The target was a response regulatory domain-containing protein.

Target sequence: MTQKHSKLRVLVAGPPHVQAEFQRQVADLHAAFLFVCRTSDLSQLVRNQELVHVVVLPAALQKVGWWGLWNEICLLNPRPALLVYTHTASFQLWSSVLESGGYDVIVEPFTDEELQGAVLRAARSLEDESQDEFRDFLDE

Starting antibody Fv, with heavy (HC) and light (LC) chains each numbered sequentially: VH: EVQLVESGGGLVQPGGSLRLSCAASGYTFSDSSYHWVRQAPGKGLEWIGGIYPKNGKTIFSPKFKGRFTISADTSKNTAYLQMNSLRAEDTAVYYCARLAVKSAFGYWGQGTLVTVSS VL: DIQMTQSPSSLSASVGDRVTITCRASSSDVDIRVHWYQQKPGKAPKLLIYSASNLQSGVPSRFSGSRSGTDFTLTISSLQPEDFATYYCQQTLNTVTFGQGTKVEIK

In silico complex, binder last:
């Protein structure tokens, strides 16, 4: 069985309503979702070396700040693109995410088309890391 | 080292438009954000907004949201400030600054003067 | 928006004097970041202190910063002739806001 095209794999951390909104908005991408509500589930994914192209983190999960979660996720190879979501945008959050190599910050409540666009743009940022299978997916 | 050079300032009539440029060198352009700060003659510093060129996202001071447009061209390592419907109150030196650690503005250009006068 | 109220608006001091400039933030958020800049006439601002108390590389050790509650302080321990300038504080928590500036004149 030959597989020359990789599905986009999106990890979403957060409560069920956030997970549902990502499923609803990103459905047309035919992405494979990995959903977690707990930091221990995230750690397990990292230990298993799960393939993740885009990771979506809340500003905090179970009182662990996004940057601590991100430091752990950076142990994945290749490193995924990072999106952080929050209820209130701030310059400090925005600048801190970008300084850490993250891609963007998204503010709740999400608009109807915002999440698909954010995921696509984040995934496309990986093109400079020479992932030919992934690039073929994005060009379609 | 890191260098930022603003250009495009000059004399313009009220109601006119100008596009300012901030050319960056010395670091990878898309690894940081670039910000516009203005200073009217004899006045203090006023942040307008900024852009992160990697994703094109902008952020603005509430005062300037909707008034000006910020963009970037990564192929030219250049950020832009588009100003339309200029008024006399927009007369200022316009600086470009690059973010450094802990959100400080670590690198500044020398500024470009915009004068709005008939 | 967080407002930064800077004082004094100007001061005169002699070479060798200790100079203190204060900014008060309108927010007590512990995560607020405040930075200090020096601007000489006709020049761009220059970063001196970031995150309240960290000295920027290449800045003389006579400059220091501190925080007490909502008050942020820039201190010049022994004023030099080249320290004639206007000094600005800046907060970068929710948006970016500068203080009004303090002009330091050297006699």
């Amino acid at each position: 069985m030959t597989q020359k095209h990789s599905k986009l794999r999106v990890l979403v951390a957060g409560p069920p309503h956030v997970q549902a909104e990502f499923q609803r908005q990103v459905a047309d991408l035919h992405a494979a979702f990995l959903f977690v509500c707990r930091t221990s589930d995230l750690s397990q994914l990292v230990r298993n070396q799960e393939l993740v192209h885009v990771v979506v983190l809340p500003a905090a999960l179970q009182k662990v700040g996004w940057w601590g979660l991100w430091n752990e996720i950076c142990l994945l190879n290749p490193r995924p693109a990072l999106l952080v979501y929050t209820h209130t945008a701030s310059f400090q959050l925005w600048s801190s995410v970008l300084e850490s190599g993250g891609y963007d910050v998204i503010v709740e409540p999400f608009t109807d088309e915002e999440l698909q666009g954010a995921v696509l743009r984040a995934a496309r940022s990986l093109e400079d890391e020479s992932q030919d299978e992934f690039r073929d997916f994005l060009d379609e | 080292e890191v260098q930022l050079v603003e250009s495009g300032g000059g004399l313009v009539q009220p109601g006119g438009s100008l596009r300012l440029s901030c050319a960056a060198s010395g670091y990878t352009f898309s690894d940081s954000s670039y910000h516009w700060v203005r200073q009217a003659p004899g006045k203090g510093l006023e942040w307008i907004g900024g852009i992160y060129p990697k994703n094109g996202k902008t952020i603005f001071s509430p005062k300037f949201k909707g008034r000006f447009t910020i963009s970037a061209d990564t192929s030219k390592n250049t950020a832009y400030l588009q100003m339309n419907s200029l008024r006399a109150e927009d007369t200022a030196v316009y600086y470009c600054a690059r973010l450094a650690v802990k959100s400080a503005f670590g690198y500044w250009g020398q500024g470009t003067l915009v004068t709005v006068s008939s | 928006d967080i407002q930064m109220t800077q004082s004094p608006s100007s001061l005169s001091a002699s070479v060798g004097d200790r100079v203190t400039i204060t900014c008060r933030a309108s927010s007590s958020d512990v995560d607020i970041r405040v930075h200090w800049y020096q601007q000489k006439p006709g020049k761009a601002p220059k970063l001196l202190i970031y995150s309240a108390s960290n000295l920027q590389s290449g800045v003389p050790s006579r400059f220091s910063g501190s925080r007490s509650g909502t008050d942020f302080t820039l201190t010049i321990s022994s004023l030099q002739p080249e320290d004639f300038a206007t000094y600005y504080c800046q907060q970068t928590l929710n948006t970016v806001t500068f203080g009004q500036g303090t002009k330091v004149e050297i006699k």

All structures and binding outcomes described here were computed rather than measured.

## Variant 1

HC Phe105 to Val in CDR-H3 and LC Ile32 to Gln in CDR-L1 together weakened predicted binding. Neither this variant nor the starting design could be placed reliably on the target, so contacts offered no explanation. The starting design remained the template, the best design so far and the basis for the next variant.

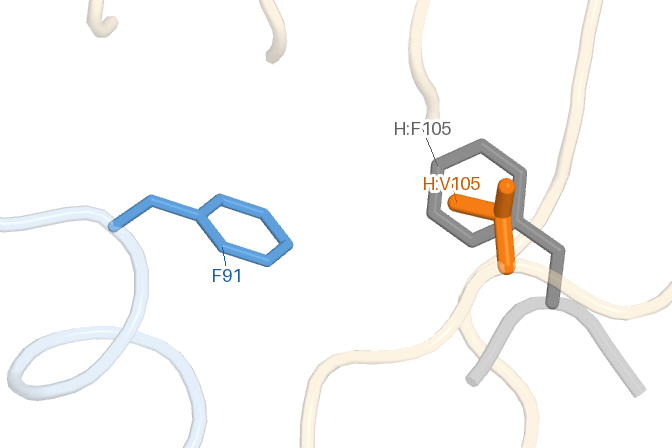
HC Phe105 to Val near target Phe91, with the old side chain gray, the new one orange and the target blue. Dashes in these pictures mark polar contacts in a single prediction; the text counts only contacts that most of the models share.

## Variant 2

HC Ser103 to Thr in CDR-H3, with LC Asp31 to Asn in CDR-L1, was inferior by the score. One mutation added a methyl group and the other removed a charge, but the binding geometry remained too uncertain to interpret. Neither was kept.

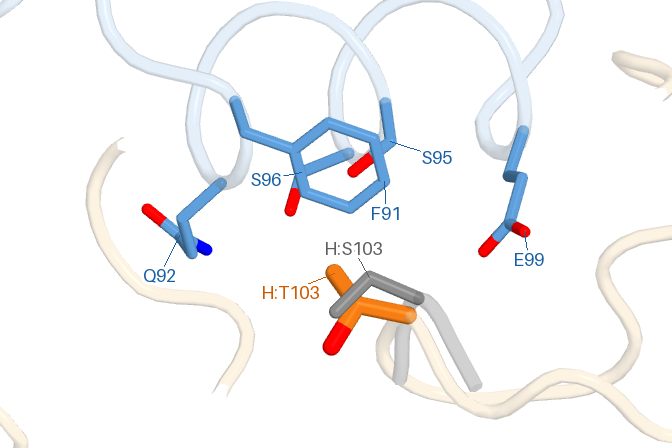
HC Ser103 to Thr, with target Phe91, Gln92, Ser95 and Glu99.

## Variant 3

HC Leu99 to Ile in CDR-H3 and LC Val96 to Pro in CDR-L3 improved predicted binding. A credible complex emerged, in which both new residues lay against target Phe91. Branched isoleucine and rigid proline may have shaped a nonpolar seat for that ring, although their contributions were not separated. This variant became the template.

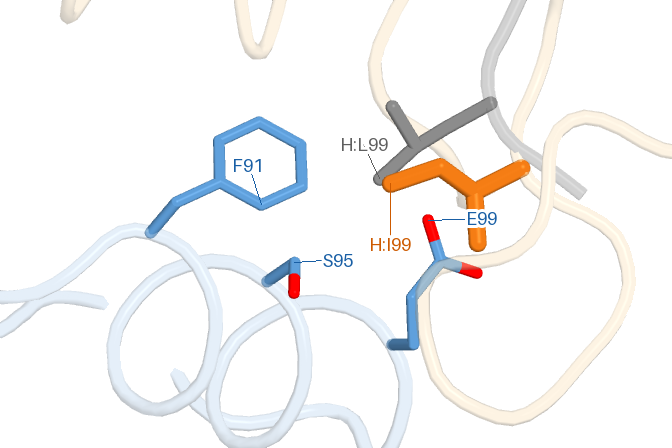
HC Leu99 to Ile, with target Phe91, Ser95 and Glu99.

## Variant 4

HC Ser33 to Thr in CDR-H1 was combined with LC Thr92 to Phe and LC Thr95 to Ser in CDR-L3. The model judged the variant more likely to bind, and all three were carried forward.

HC Thr33 rested against target Trp94, as serine had. LC Phe92 preserved the packing with target Phe91 and the main-chain hydrogen bond to target Gln92, and added packing against the latter. LC Ser95 grazed target Phe91, where threonine had made no consistent contact. Elsewhere, HC Ser103 gained a hydrogen bond to target Ser95, while HC Lys57 and LC Leu93 lost their packing with target Trp94 and Gln92, respectively. No single mutation could be credited.

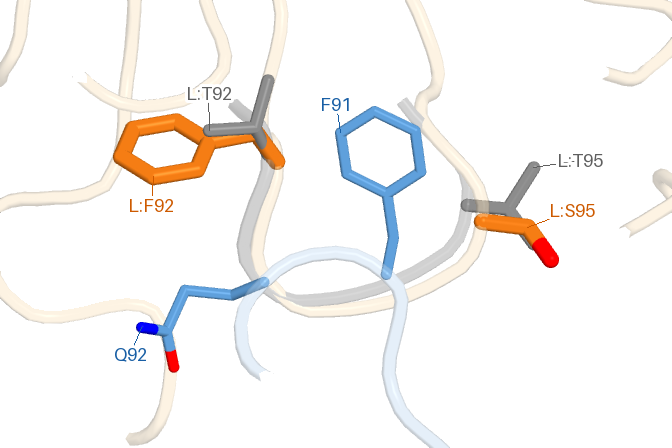
LC Thr92 to Phe and LC Thr95 to Ser, with target Phe91 and Gln92.

## Variant 5

HC Tyr52 to Leu and HC Lys57 to Trp in CDR-H2, with LC Arg33 to Lys in CDR-L1, made predicted binding much weaker. In the template, HC Tyr52 met target Leu98, HC Lys57 formed a salt bridge with target Asp104, and LC Arg33 lay against target Gln92. The variant had no dependable placement and was discarded. Tryptophan cannot supply the salt bridge, which was one plausible cause.

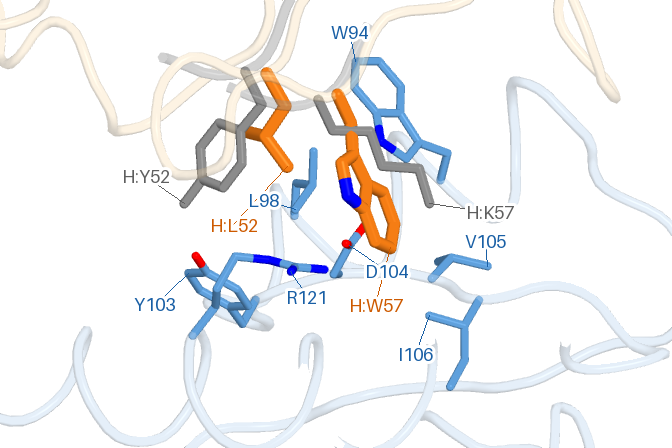
HC Lys57 to Trp and HC Tyr52 to Leu, overlaid on the template's pose, with target Trp94, Leu98, Tyr103 and Asp104.

## Variant 6

HC Ile51 to Leu in CDR-H2 and HC Lys102 to Asp in CDR-H3 were superior by the score and entered the template. HC residue 51 only brushed target Trp94 in either form, and HC Asp102 lost lysine's marginal contact with target Glu99. The benefit therefore seemed indirect. HC Thr33 gained hydrogen bonding to target Glu99, partly through backbone, and LC Asn94 gained a main-chain bond to target Phe91, while HC Ser103 lost its backbone bond to target Glu99.

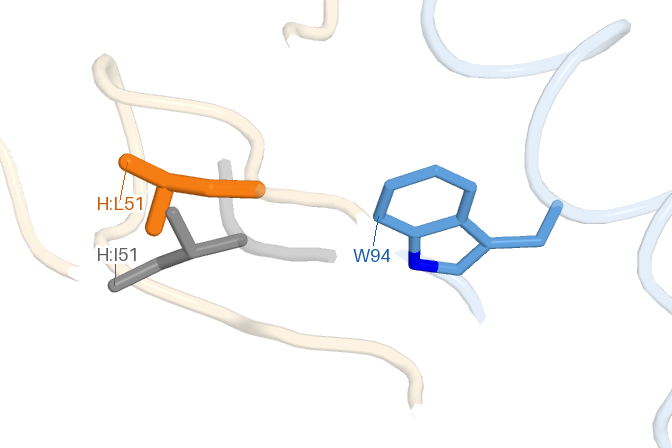
HC Ile51 to Leu beside target Trp94.

## Variant 7

HC Gly50 to Trp and HC Tyr52 to Trp, both in CDR-H2, sharply reduced predicted binding. The glycine had lightly touched target Trp94, and the tyrosine had packed against target Leu98. Two indole rings probably overcrowded this region, although no reliable complex was available to confirm it. The template was retained.

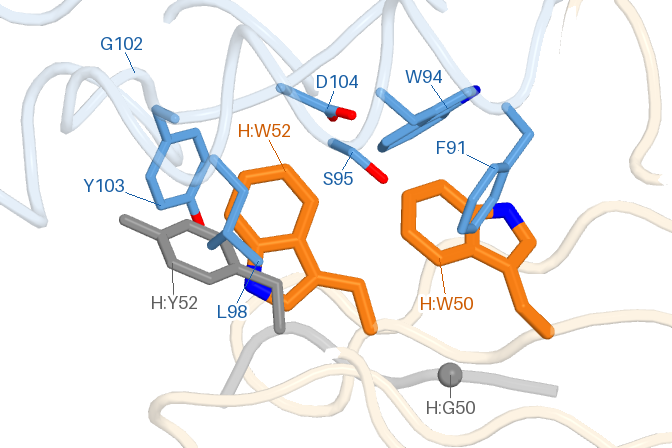
HC Gly50 to Trp and HC Tyr52 to Trp, with target Phe91, Trp94, Leu98 and Tyr103.

## Variant 8

HC Tyr52 to Ser, made alone, gave weaker predicted binding. Packing against target Leu98 dwindled to glancing contacts with that residue and target Trp94. HC Thr33 also lost its hydrogen bonds to target Glu99, although HC Ser103 regained its backbone bond there. Serine appeared too small to cover this hydrophobic surface, and tyrosine was kept.

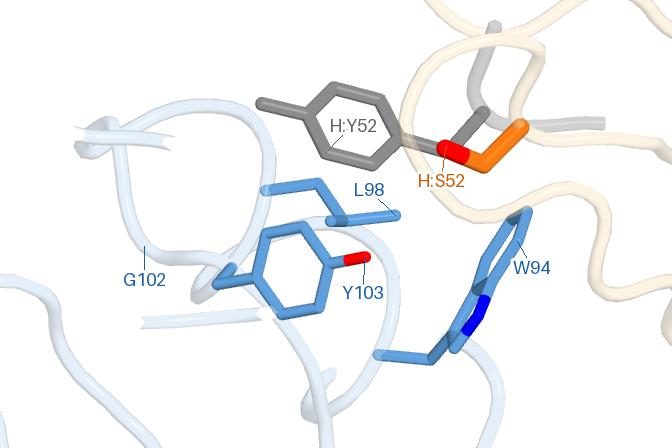
HC Tyr52 to Ser, with target Trp94, Leu98, Gly102 and Tyr103.

## Variant 9

With HC Lys54 to Tyr in CDR-H2 and LC Pro96 to Lys in CDR-L3, the design was far less likely to bind, by the model. The original residues had packed against target Tyr103 and Phe91, respectively, whereas the variant found no well-defined orientation. Burying a charge beside target Phe91 may have been costly, but the tyrosine could also have contributed. Both mutations were dropped.

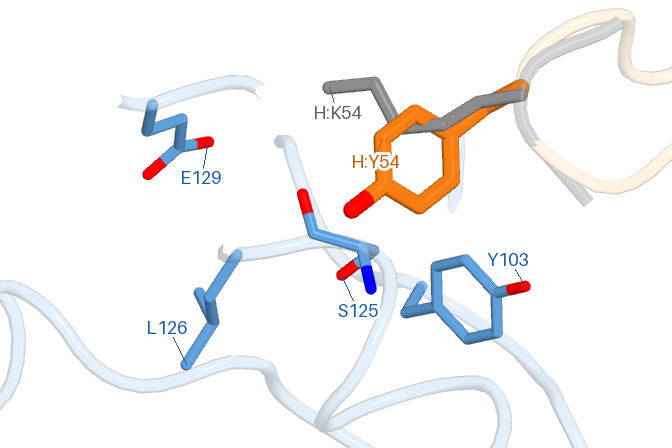
HC Lys54 to Tyr, overlaid on the template's pose, with target Tyr103, Ser125, Leu126 and Glu129.

## Variant 10

HC Ile59 to Leu in CDR-H2, with LC Asn94 to Gln and LC Pro96 to Ile in CDR-L3, was markedly inferior by the score and was not adopted. HC Ile59 had rested on target Trp94, while LC Asn94 and LC Pro96 had engaged target Phe91 through a main-chain hydrogen bond and packing, respectively. The variant could not be positioned with confidence. Since polarity was largely conserved, altered shape or loop rigidity was a likelier cause.

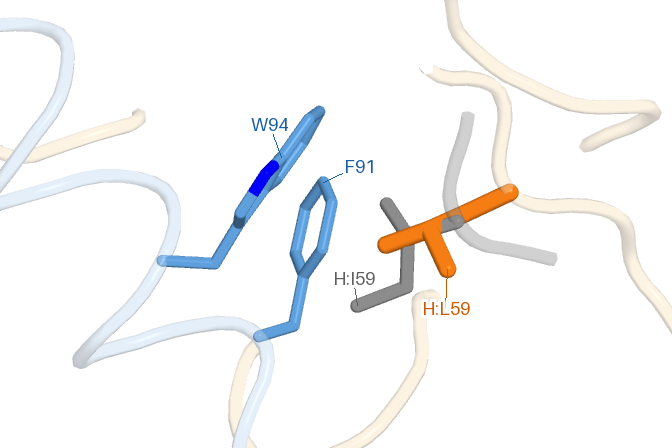
HC Ile59 to Leu, with target Phe91 and Trp94.

## Variant 11

HC Ile99 to His in CDR-H3 greatly reduced predicted binding. In the current template, the isoleucine packed against target Glu99, and its replacement alone left no credible complex. A flat, polar ring evidently suited the site poorly, even near an acidic residue. Isoleucine was retained.

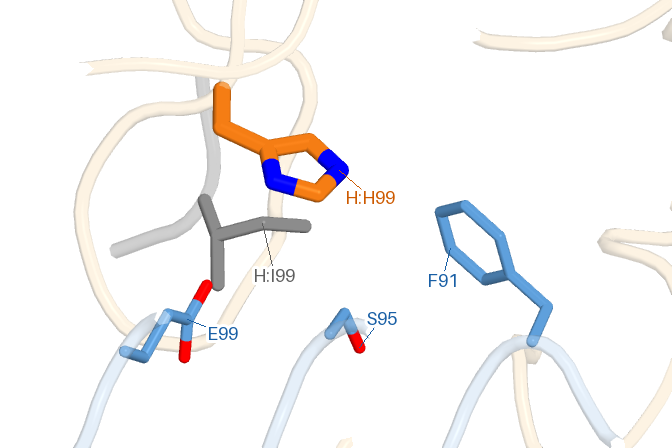
HC Ile99 to His, with target Phe91, Ser95 and Glu99.

## Variant 12

HC Asp31 to Glu in CDR-H1 left predicted binding essentially unchanged. Both acids only skimmed target Leu98, suggesting a peripheral site with room for an extra methylene group. HC Lys57 lost its packing against target Asp104 at no clear cost. The template stayed as it was.

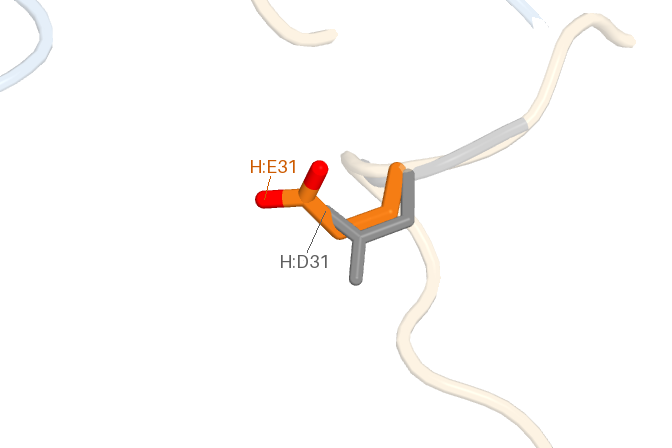
HC Asp31 to Glu, with no target residue near enough to be drawn.

## Variant 13

HC Ser32 to Glu in CDR-H1 and HC Asn55 to Gln in CDR-H2 gave much weaker predicted binding. The serine had been in slight contact with target Glu99, while the asparagine had packed against target Tyr103 and hydrogen-bonded to its backbone. Glutamate may have introduced charge repulsion, and glutamine may have been too long to preserve the bond. Without a trustworthy complex, both explanations remained tentative, and neither mutation was kept.

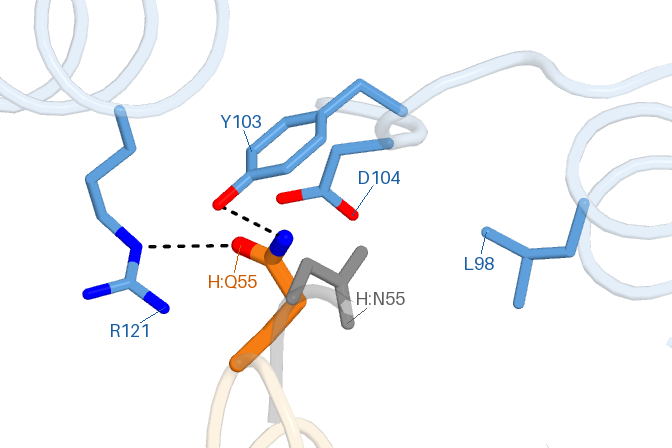
HC Asn55 to Gln, with target Leu98, Tyr103, Asp104 and Arg121.

## Variant 14

LC Phe92 to Thr, restoring the starting CDR-L3 residue, strengthened predicted binding and was adopted. Threonine kept the packing with target Phe91 and the main-chain bond to target Gln92, but no longer packed against the latter. LC Arg33 took up that contact, HC Ser103 gained packing with target Phe91, and LC Asn94 lost its main-chain bond. The smaller residue may have let its neighbors approach the target, which suggested that the gain in variant 4 had come from the other mutations.

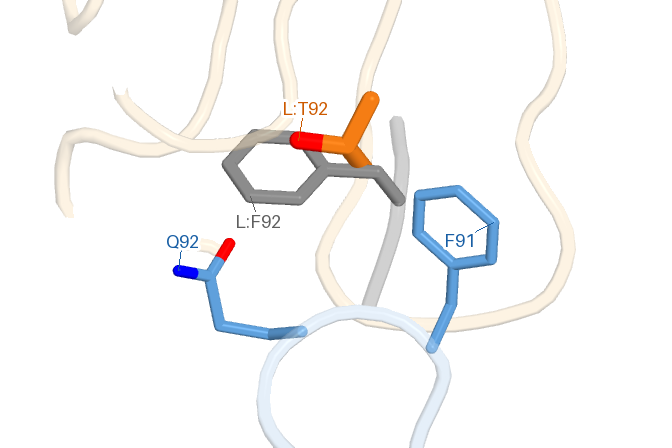
LC Phe92 to Thr, with target Phe91 and Gln92.

## The resulting design

Variant 14 was the best overall, with a confidently modelled interface and far stronger predicted binding than the start. It carried HC Ser33 to Thr, HC Ile51 to Leu, HC Leu99 to Ile, HC Lys102 to Asp, LC Thr95 to Ser and LC Val96 to Pro.

Final sequence: VH: EVQLVESGGGLVQPGGSLRLSCAASGYTFSDSTYHWVRQAPGKGLEWIGGLYPKNGKTIFSPKFKGRFTISADTSKNTAYLQMNSLRAEDTAVYYCARIAVDSAFGYWGQGTLVTVSS VL: DIQMTQSPSSLSASVGDRVTITCRASSSDVDIRVHWYQQKPGKAPKLLIYSASNLQSGVPSRFSGSRSGTDFTLTISSLQPEDFATYYCQQTLNSPTFGQGTKVEIK

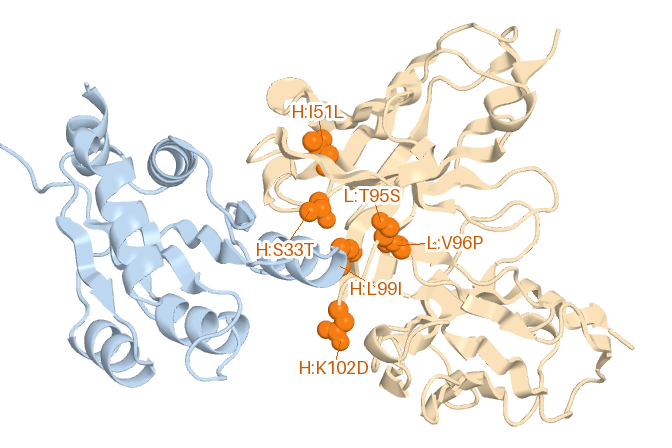
The final complex, with the target pale blue, the binder pale orange and side chains that differ from the start as orange spheres.

The predictions favored a close-fitting, largely nonpolar surface around the helical target residues Phe91, Trp94 and Leu98. HC His35, HC Trp47, HC Ile59, HC Phe105 and LC Pro96 surrounded target Phe91, where compact threonine was preferred to phenylalanine at LC position 92. HC Thr33 covered target Trp94 and Leu98, and the aromatic HC Tyr52 spanned target Leu98 and Tyr103.

Around this core, they favored short polar side chains: HC Thr33 for target Glu99, HC Ser103 for target Gln92 and Ser95, and HC Asn55 for target Tyr103 and Asp104. The positive HC Lys57 paired with target Asp104, despite nearby target Arg121, and the backbone of LC residues 92 and 93 bonded to the target's main chain.

The clearest substitutions to avoid were serine at HC position 52 and histidine in place of the aliphatic HC Ile99. With less certainty, because they were tested only in combination, the predictions also disfavored added bulk in CDR-H2, an acid at HC position 32 and replacement of LC Pro96.